User: What chemical problem does this site pose for a nanobody? The target is a DUF6894 domain-containing protein from Sphingomonadaceae.

Target sequence: MPRYYFHVEDGQSYTDLQGTELDDLQAARRQAVRFAGSLLADQPEQFWGAGEWTMNVADEEGRTLFTLSFHASGPAEESKVGDTAHSR

Starting nanobody: QVQLVESGGGLVQAGGSLRLSCAASGSITIFIGMGWYRQAPGKQRELVAAIRLSGRINYADSVKGRFTLSRDNAKNTVYLQMNSLKPEDTAVYYCNVDTPGEYWGQGTQVTVSS

Computed backbone of the complex, before any changes:
Amino acid sequence: MPRYYFHVEDGQSYTDLQGTELDDLQAARRQAVRFAGSLLADQPEQFWGAGEWTMNVADEEGRTLFTLSFHASGPAEESKVGDTAHSR
Amino acid sequence: QVQLVESGGGLVQAGGSLRLSCAASGSITIFIGMGWYRQAPGKQRELVAAIRLSGRINYADSVKGRFTLSRDNAKNTVYLQMNSLKPEDTAVYYCNVDTPGEYWGQGTQVTVSS
């Protein structure tokens, strides 16, 4: 069975040294979503401190197979903070 | 690939104590939960106690105040201290480590006699 490595960045870096044998890429995708969702739900304040959360799923050779990213964006005027100041 | 070995089960009189341990092979640096489930004959497996990556510990209501889950500094072993045991606590206790893979121990029998 292929081995997949689930590396996480949430303000801290978690390198998955052990890896997990899963049946195929589709199994890895399902577990990535389950794992990400559970980790985010467990520490919601951690997410807001960092502002970005990523999971990089790699193969045994260290090649990235896919990445999950979770971001928070402000309302439309977040990009307008400077614009709001001069538009008055 | 990760192997879990439970120990510490056995026969004890009601009101007694037992301490279960679960040793994991390999290094587990990230996980959803580590802890214990139990299954009595003819019943569904139920959560007893689990520690989250955050350090938060979830206990079943039936064991709160009597059982204490802990994890050692090396983070390869979890312990379940079971105090004030009741006949209703009789079950096979399974260590569980929830990562992208799910790992289960073979189980250790706990029997509480009246």

Model: The site combines helix, strand and loop, with aromatic and aliphatic side chains among charges of both signs. A binder has to cover greasy surface without stranding polar groups. All structures and binding effects here are computed predictions, not laboratory measurements. Numbering is sequential along each chain, not an antibody scheme.

User: What does R52Q do in the binder's CDR2?

Model: The variant ranks far worse. R52 lies against target D42 and forms a salt bridge with it. With neutral, shorter glutamine, the model finds no reliable binding position, suggesting that charge or reach matters here.

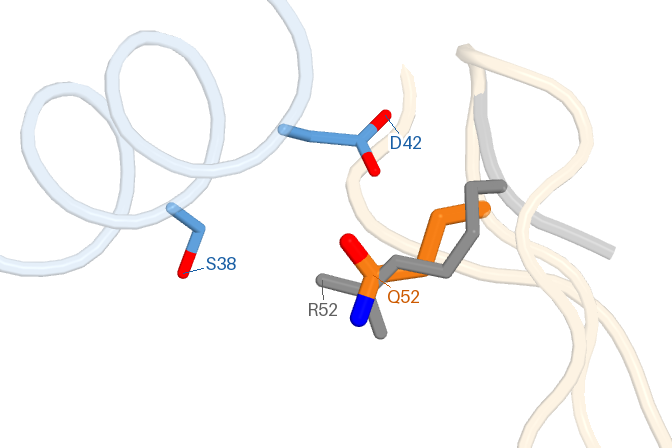
R52Q near target S38 and D42, with the old side chain gray, the new one orange and target residues blue. The close-ups each come from a single predicted structure, whose polar contacts are dashed; a bond that most other predictions lack is treated as absent in the text.

User: And T29P/L53Q, spanning CDR1 and CDR2?

Model: Computed binding goes down. Binder position 29 only grazes the target either way, while Q53 gives up leucine's contact with target Y14 and merely brushes D42 and Q43. Hydrogen bonds to target Q18 rearrange, and binder R52 loses its salt bridge. Neither replacement can be blamed alone.

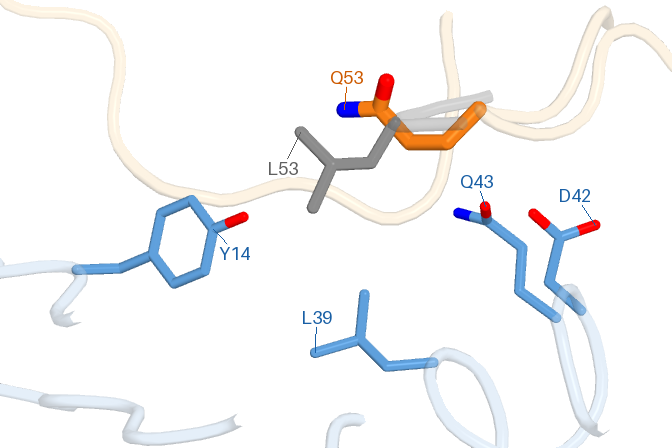
L53Q with target Y14, L39, D42 and Q43.

User: What about I30Q in CDR1?

Model: It is far less likely to bind, by the model, and has no dependable placement. I30 nestles among target V8, Y14, F35 and L39, a hydrophobic patch that probably offers a polar amide little to replace its water.

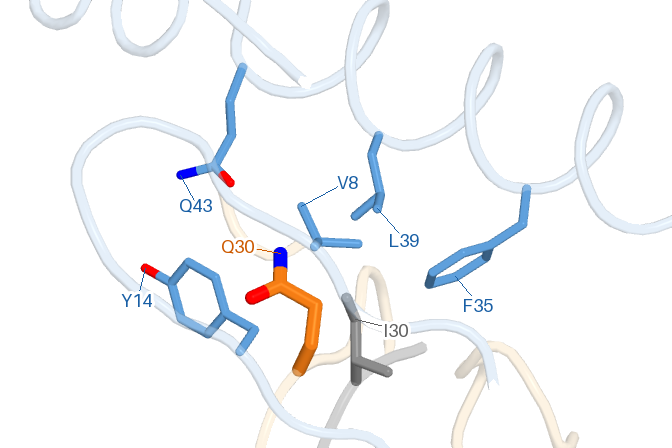
I30Q with target V8, Y14, F35 and L39.

User: How does D98A in CDR3 fare?

Model: It ranks about the same, so the starting design remains the running best. The salt bridge to target R34 disappears, as do backbone hydrogen bonds from binder S27 and T99, while binder P100 gains one to target Q31. The bridge seems dispensable in this setting.

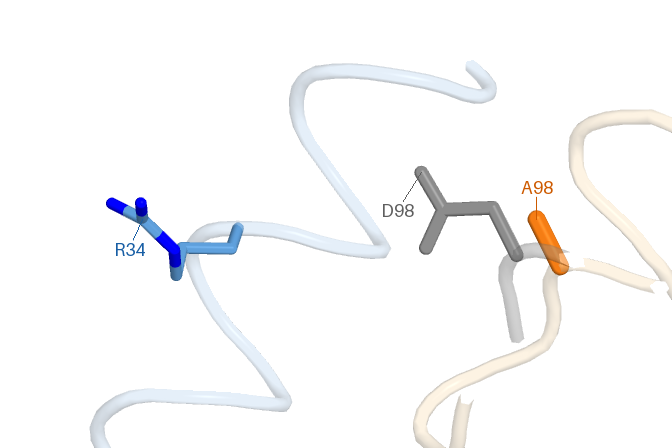
D98A beside target R34.

User: What happens with S27D/I32R in CDR1?

Model: The pair is predicted to destabilize the complex greatly, leaving its geometry uncertain. S27 makes a backbone hydrogen bond to target Q18, and I32 rests against target F35 and S38. Arginine may be too bulky and charged there, but the aspartate could also be responsible.

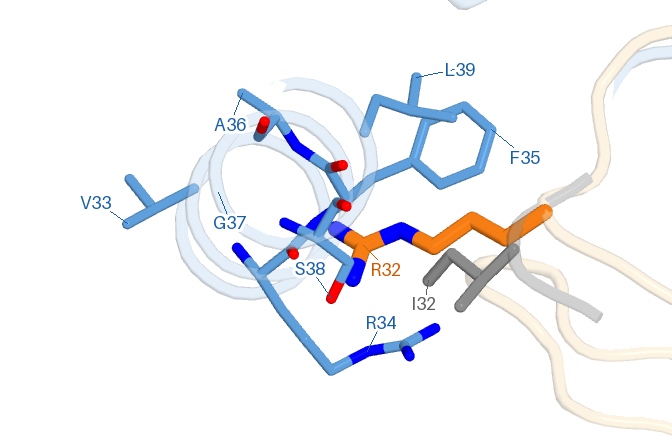
I32R laid onto the earlier pose, near target R34, F35 and S38.

User: What does R52N give?

Model: Computed binding drops sharply, with no trustworthy arrangement. Like glutamine, asparagine is neutral and cannot reproduce the salt bridge to target D42.

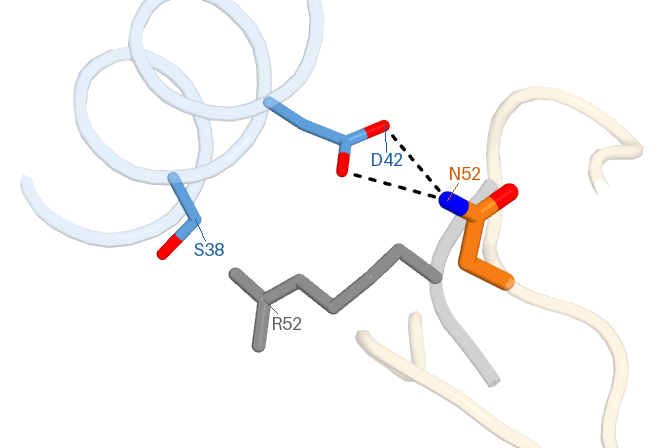
R52N near target S38 and D42.

User: And F31L in CDR1?

Model: This variant ranks far worse and cannot be placed reliably. Binder F31 only skims target F35 and L39, so its contacts do not explain the loss. The ring may support the loop's shape.

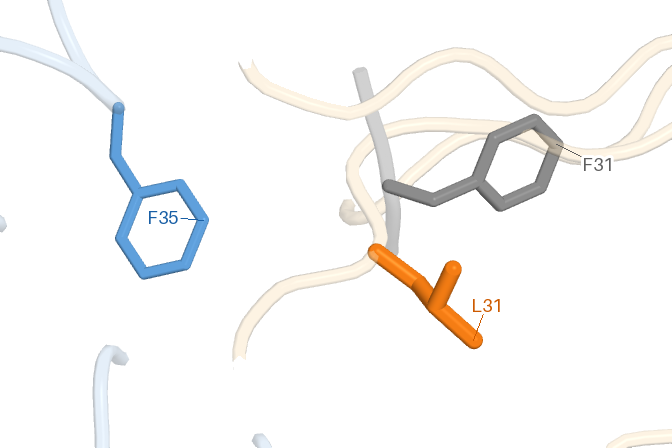
F31L beside target F35.

User: How about I30L/R52K?

Model: It is predicted to bind much more tightly and becomes the running best. L30 keeps target V8, Y14 and F35 but leaves L39. K52 still lies against target D42, though without the salt bridge. Binder Q1 gains a backbone hydrogen bond to target Q18, and binder L53 leaves Y14. Both replacements preserve the original chemistry and perhaps fit better, but their shares cannot be separated.

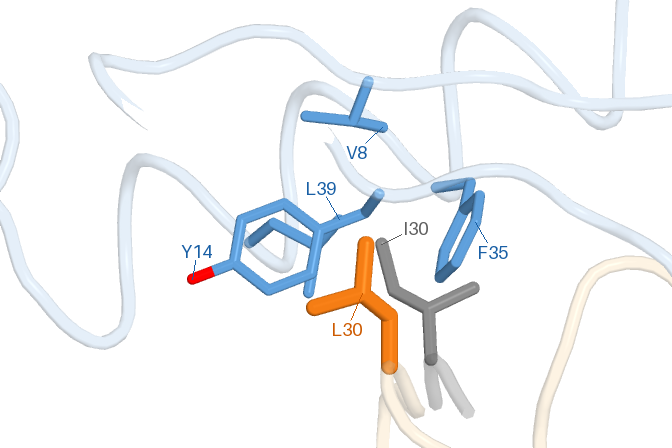
I30L with target V8, Y14, F35 and L39.

User: With I30L/R52K carried forward, what does S54T do in CDR2?

Model: Computed binding falls steeply, and no clear binding position emerges. S54 hydrogen-bonds to target D42 through both backbone and side chain, and touches target Q43. Threonine keeps the hydroxyl, so its extra methyl may crowd the site.

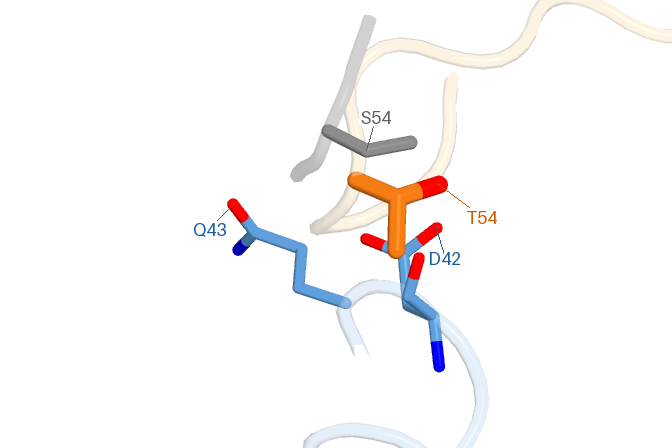
S54T laid onto the earlier pose, near target D42 and Q43.

User: And D98E?

Model: It ranks worse than the running best. Glutamate retains the salt bridge to target R34, and binder P100 even gains contacts with target T20 and Q31. The contacts do not account for the decline, though the longer side chain might shift the loop.

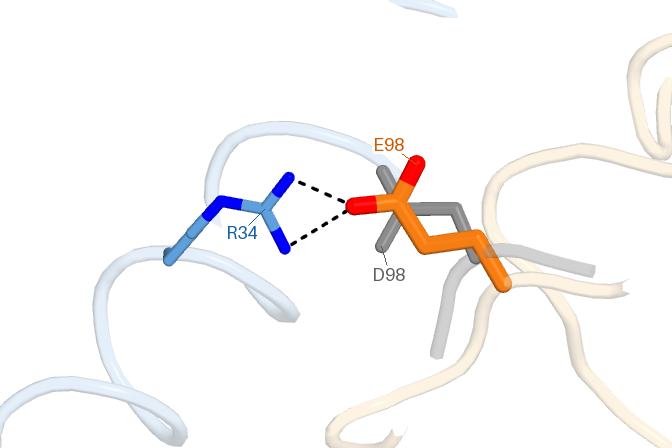
D98E beside target R34.

User: What comes of L30E?

Model: The model finds it much less likely to bind and settles on no placement. Burying a carboxylate where leucine meets target V8, Y14 and F35 is probably costly, consistent with the glutamine result.

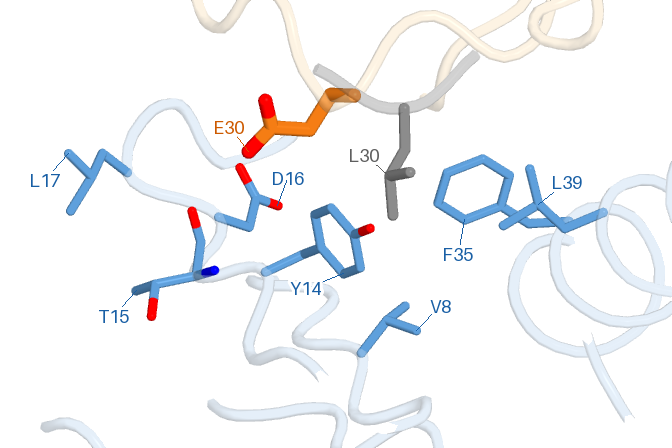
L30E laid onto the earlier pose, near target V8, Y14, F35 and L39.

User: What about L53G?

Model: It ranks far worse, with an unresolved binding geometry. In the running best, L53 makes a backbone hydrogen bond to target D42. Glycine could make that too, so lost bulk or a looser CDR2 is a likelier cause.

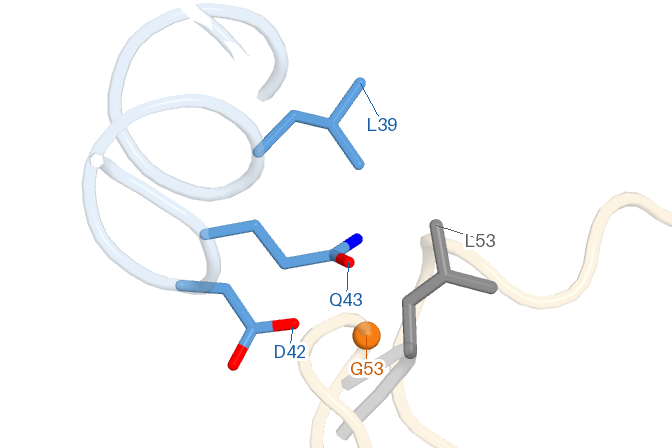
L53G laid onto the earlier pose, near target L39, D42 and Q43.

User: How does Y103S in CDR3 turn out?

Model: Predicted binding is much weaker, and the placement becomes unreliable. Y103 only brushes target G19 and T20, too little to explain this. Its ring may brace the binder's own loop.

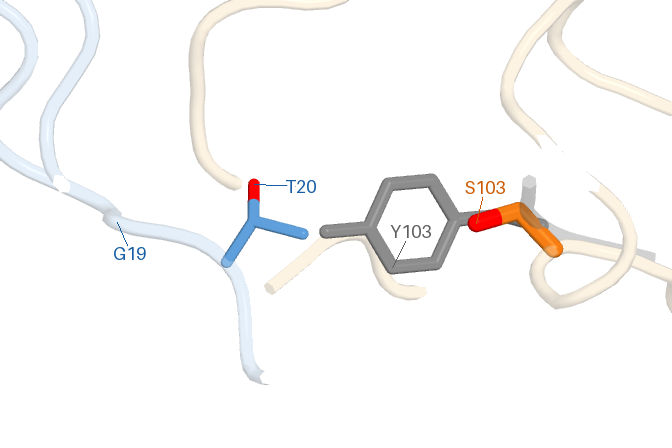
Y103S laid onto the earlier pose, near target G19 and T20.

User: And F31V/P100N, in CDR1 and CDR3?

Model: Together they are predicted to destabilize the complex severely, leaving no credible arrangement. Binder F31 again loses its ring, while polar asparagine replaces a proline lying against target F6, Q31 and F35. Either change could be responsible.

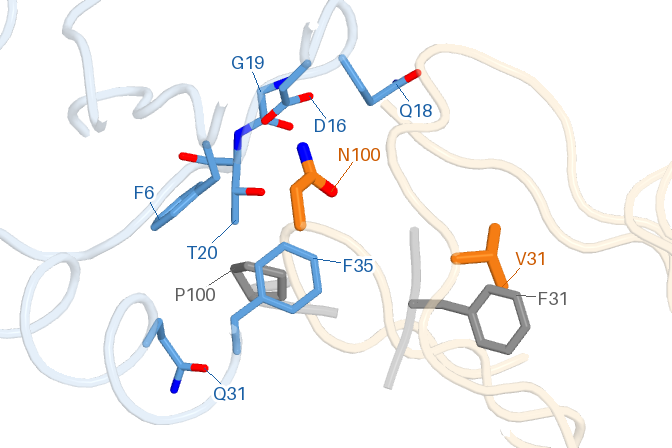
F31V/P100N laid onto the earlier pose, near target F6, Q31 and F35.

User: What does P100A do?

Model: Computed binding goes up, making this the running best. Alanine keeps the contacts with target F6 and F35 but drops Q31. Binder Q1 trades its hydrogen bond to target Q18 for contact with E21. A small nonpolar group appears sufficient against the aromatic rings, and removing proline may let the backbone relax.

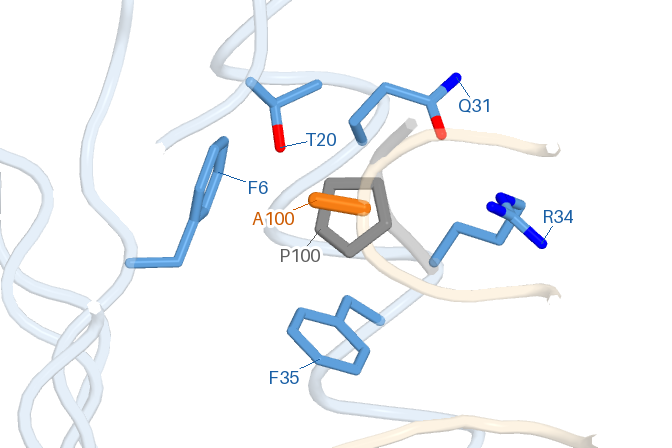
P100A with target F6, Q31 and F35.

User: Adding to I30L/R52K/P100A, what about S54A/T99S?

Model: The variant ranks far worse and cannot be positioned with confidence. Alanine removes the hydroxyl that bonds to target D42. In CDR3, serine could in principle keep T99's backbone hydrogen bond to target R34. That points toward position 54, without isolating it.

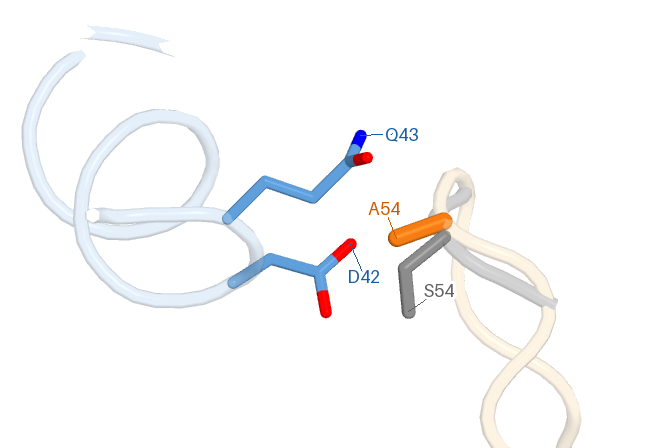
S54A laid onto the earlier pose, near target D42 and Q43.

User: And D98G?

Model: It is predicted to bind far more weakly. The salt bridge to target R34 goes, along with binder T99's backbone hydrogen bond. Alanine loses both in the starting design without a penalty, so glycine's flexibility, or the changed background, may be the difference.

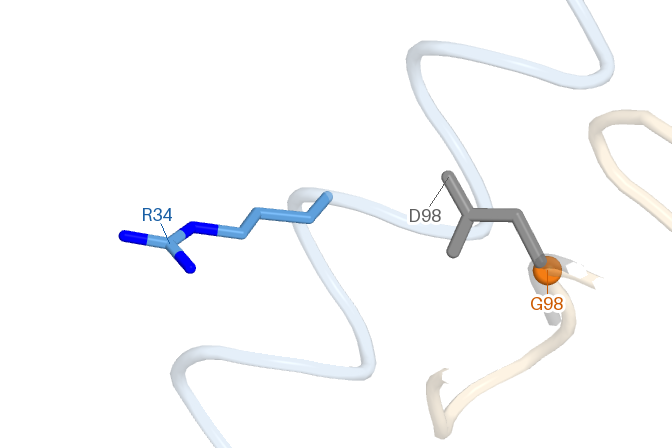
D98G beside target R34.

User: What does S27T do?

Model: Computed binding is essentially unchanged, and the running best stays. Threonine only grazes target Q18, where serine makes a backbone hydrogen bond, so that bond seems to contribute little.

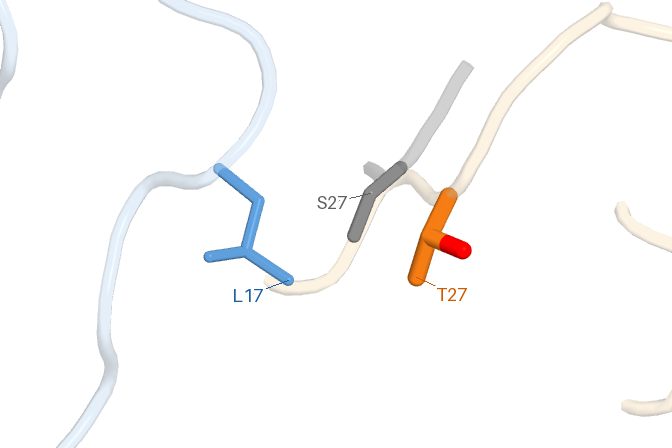
S27T near target L17.

User: Which design is best overall, and what does this target want?

Model: I30L/R52K/P100A is best, ranking far better than the start, with a confidently predicted interface.

Final sequence: QVQLVESGGGLVQAGGSLRLSCAASGSITLFIGMGWYRQAPGKQRELVAAIKLSGRINYADSVKGRFTLSRDNAKNTVYLQMNSLKPEDTAVYYCNVDTAGEYWGQGTQVTVSS

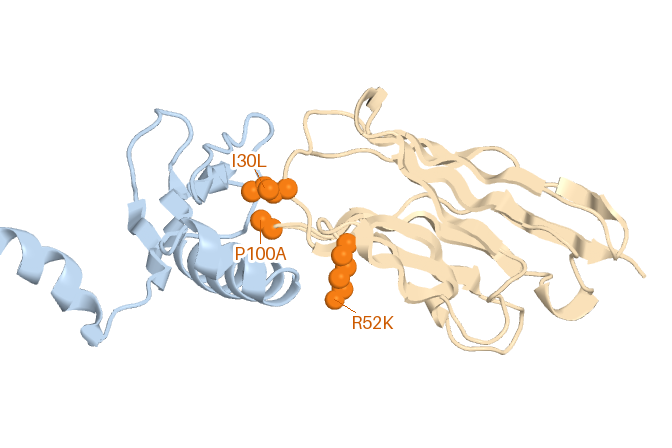
The final complex, with the target pale blue, the binder pale orange and side chains that differ from the start as orange spheres.

The predictions favor nonpolar side chains over the target's hydrophobic surface: binder L30 against V8 and Y14, and a small alanine at 100 against F6 and F35. Binder I32 also covers target F35 and S38, though it is never varied alone.

Around target D42, they favor a positive residue at binder position 52, with lysine in the best design, plus leucine at 53 and serine at 54. Binder R56, never varied, supplies a salt bridge there. Binder D98 and T99 engage target R34, although that charge pair is dispensable in the starting design. Position 27 accepts serine or threonine.

The predictions disfavor polar or charged groups at binder position 30, neutral amides at 52, threonine at 54, glutamate at 98 and glycine at 53 or 98. They also favor keeping the rings of binder F31 and Y103, despite how lightly these touch the target.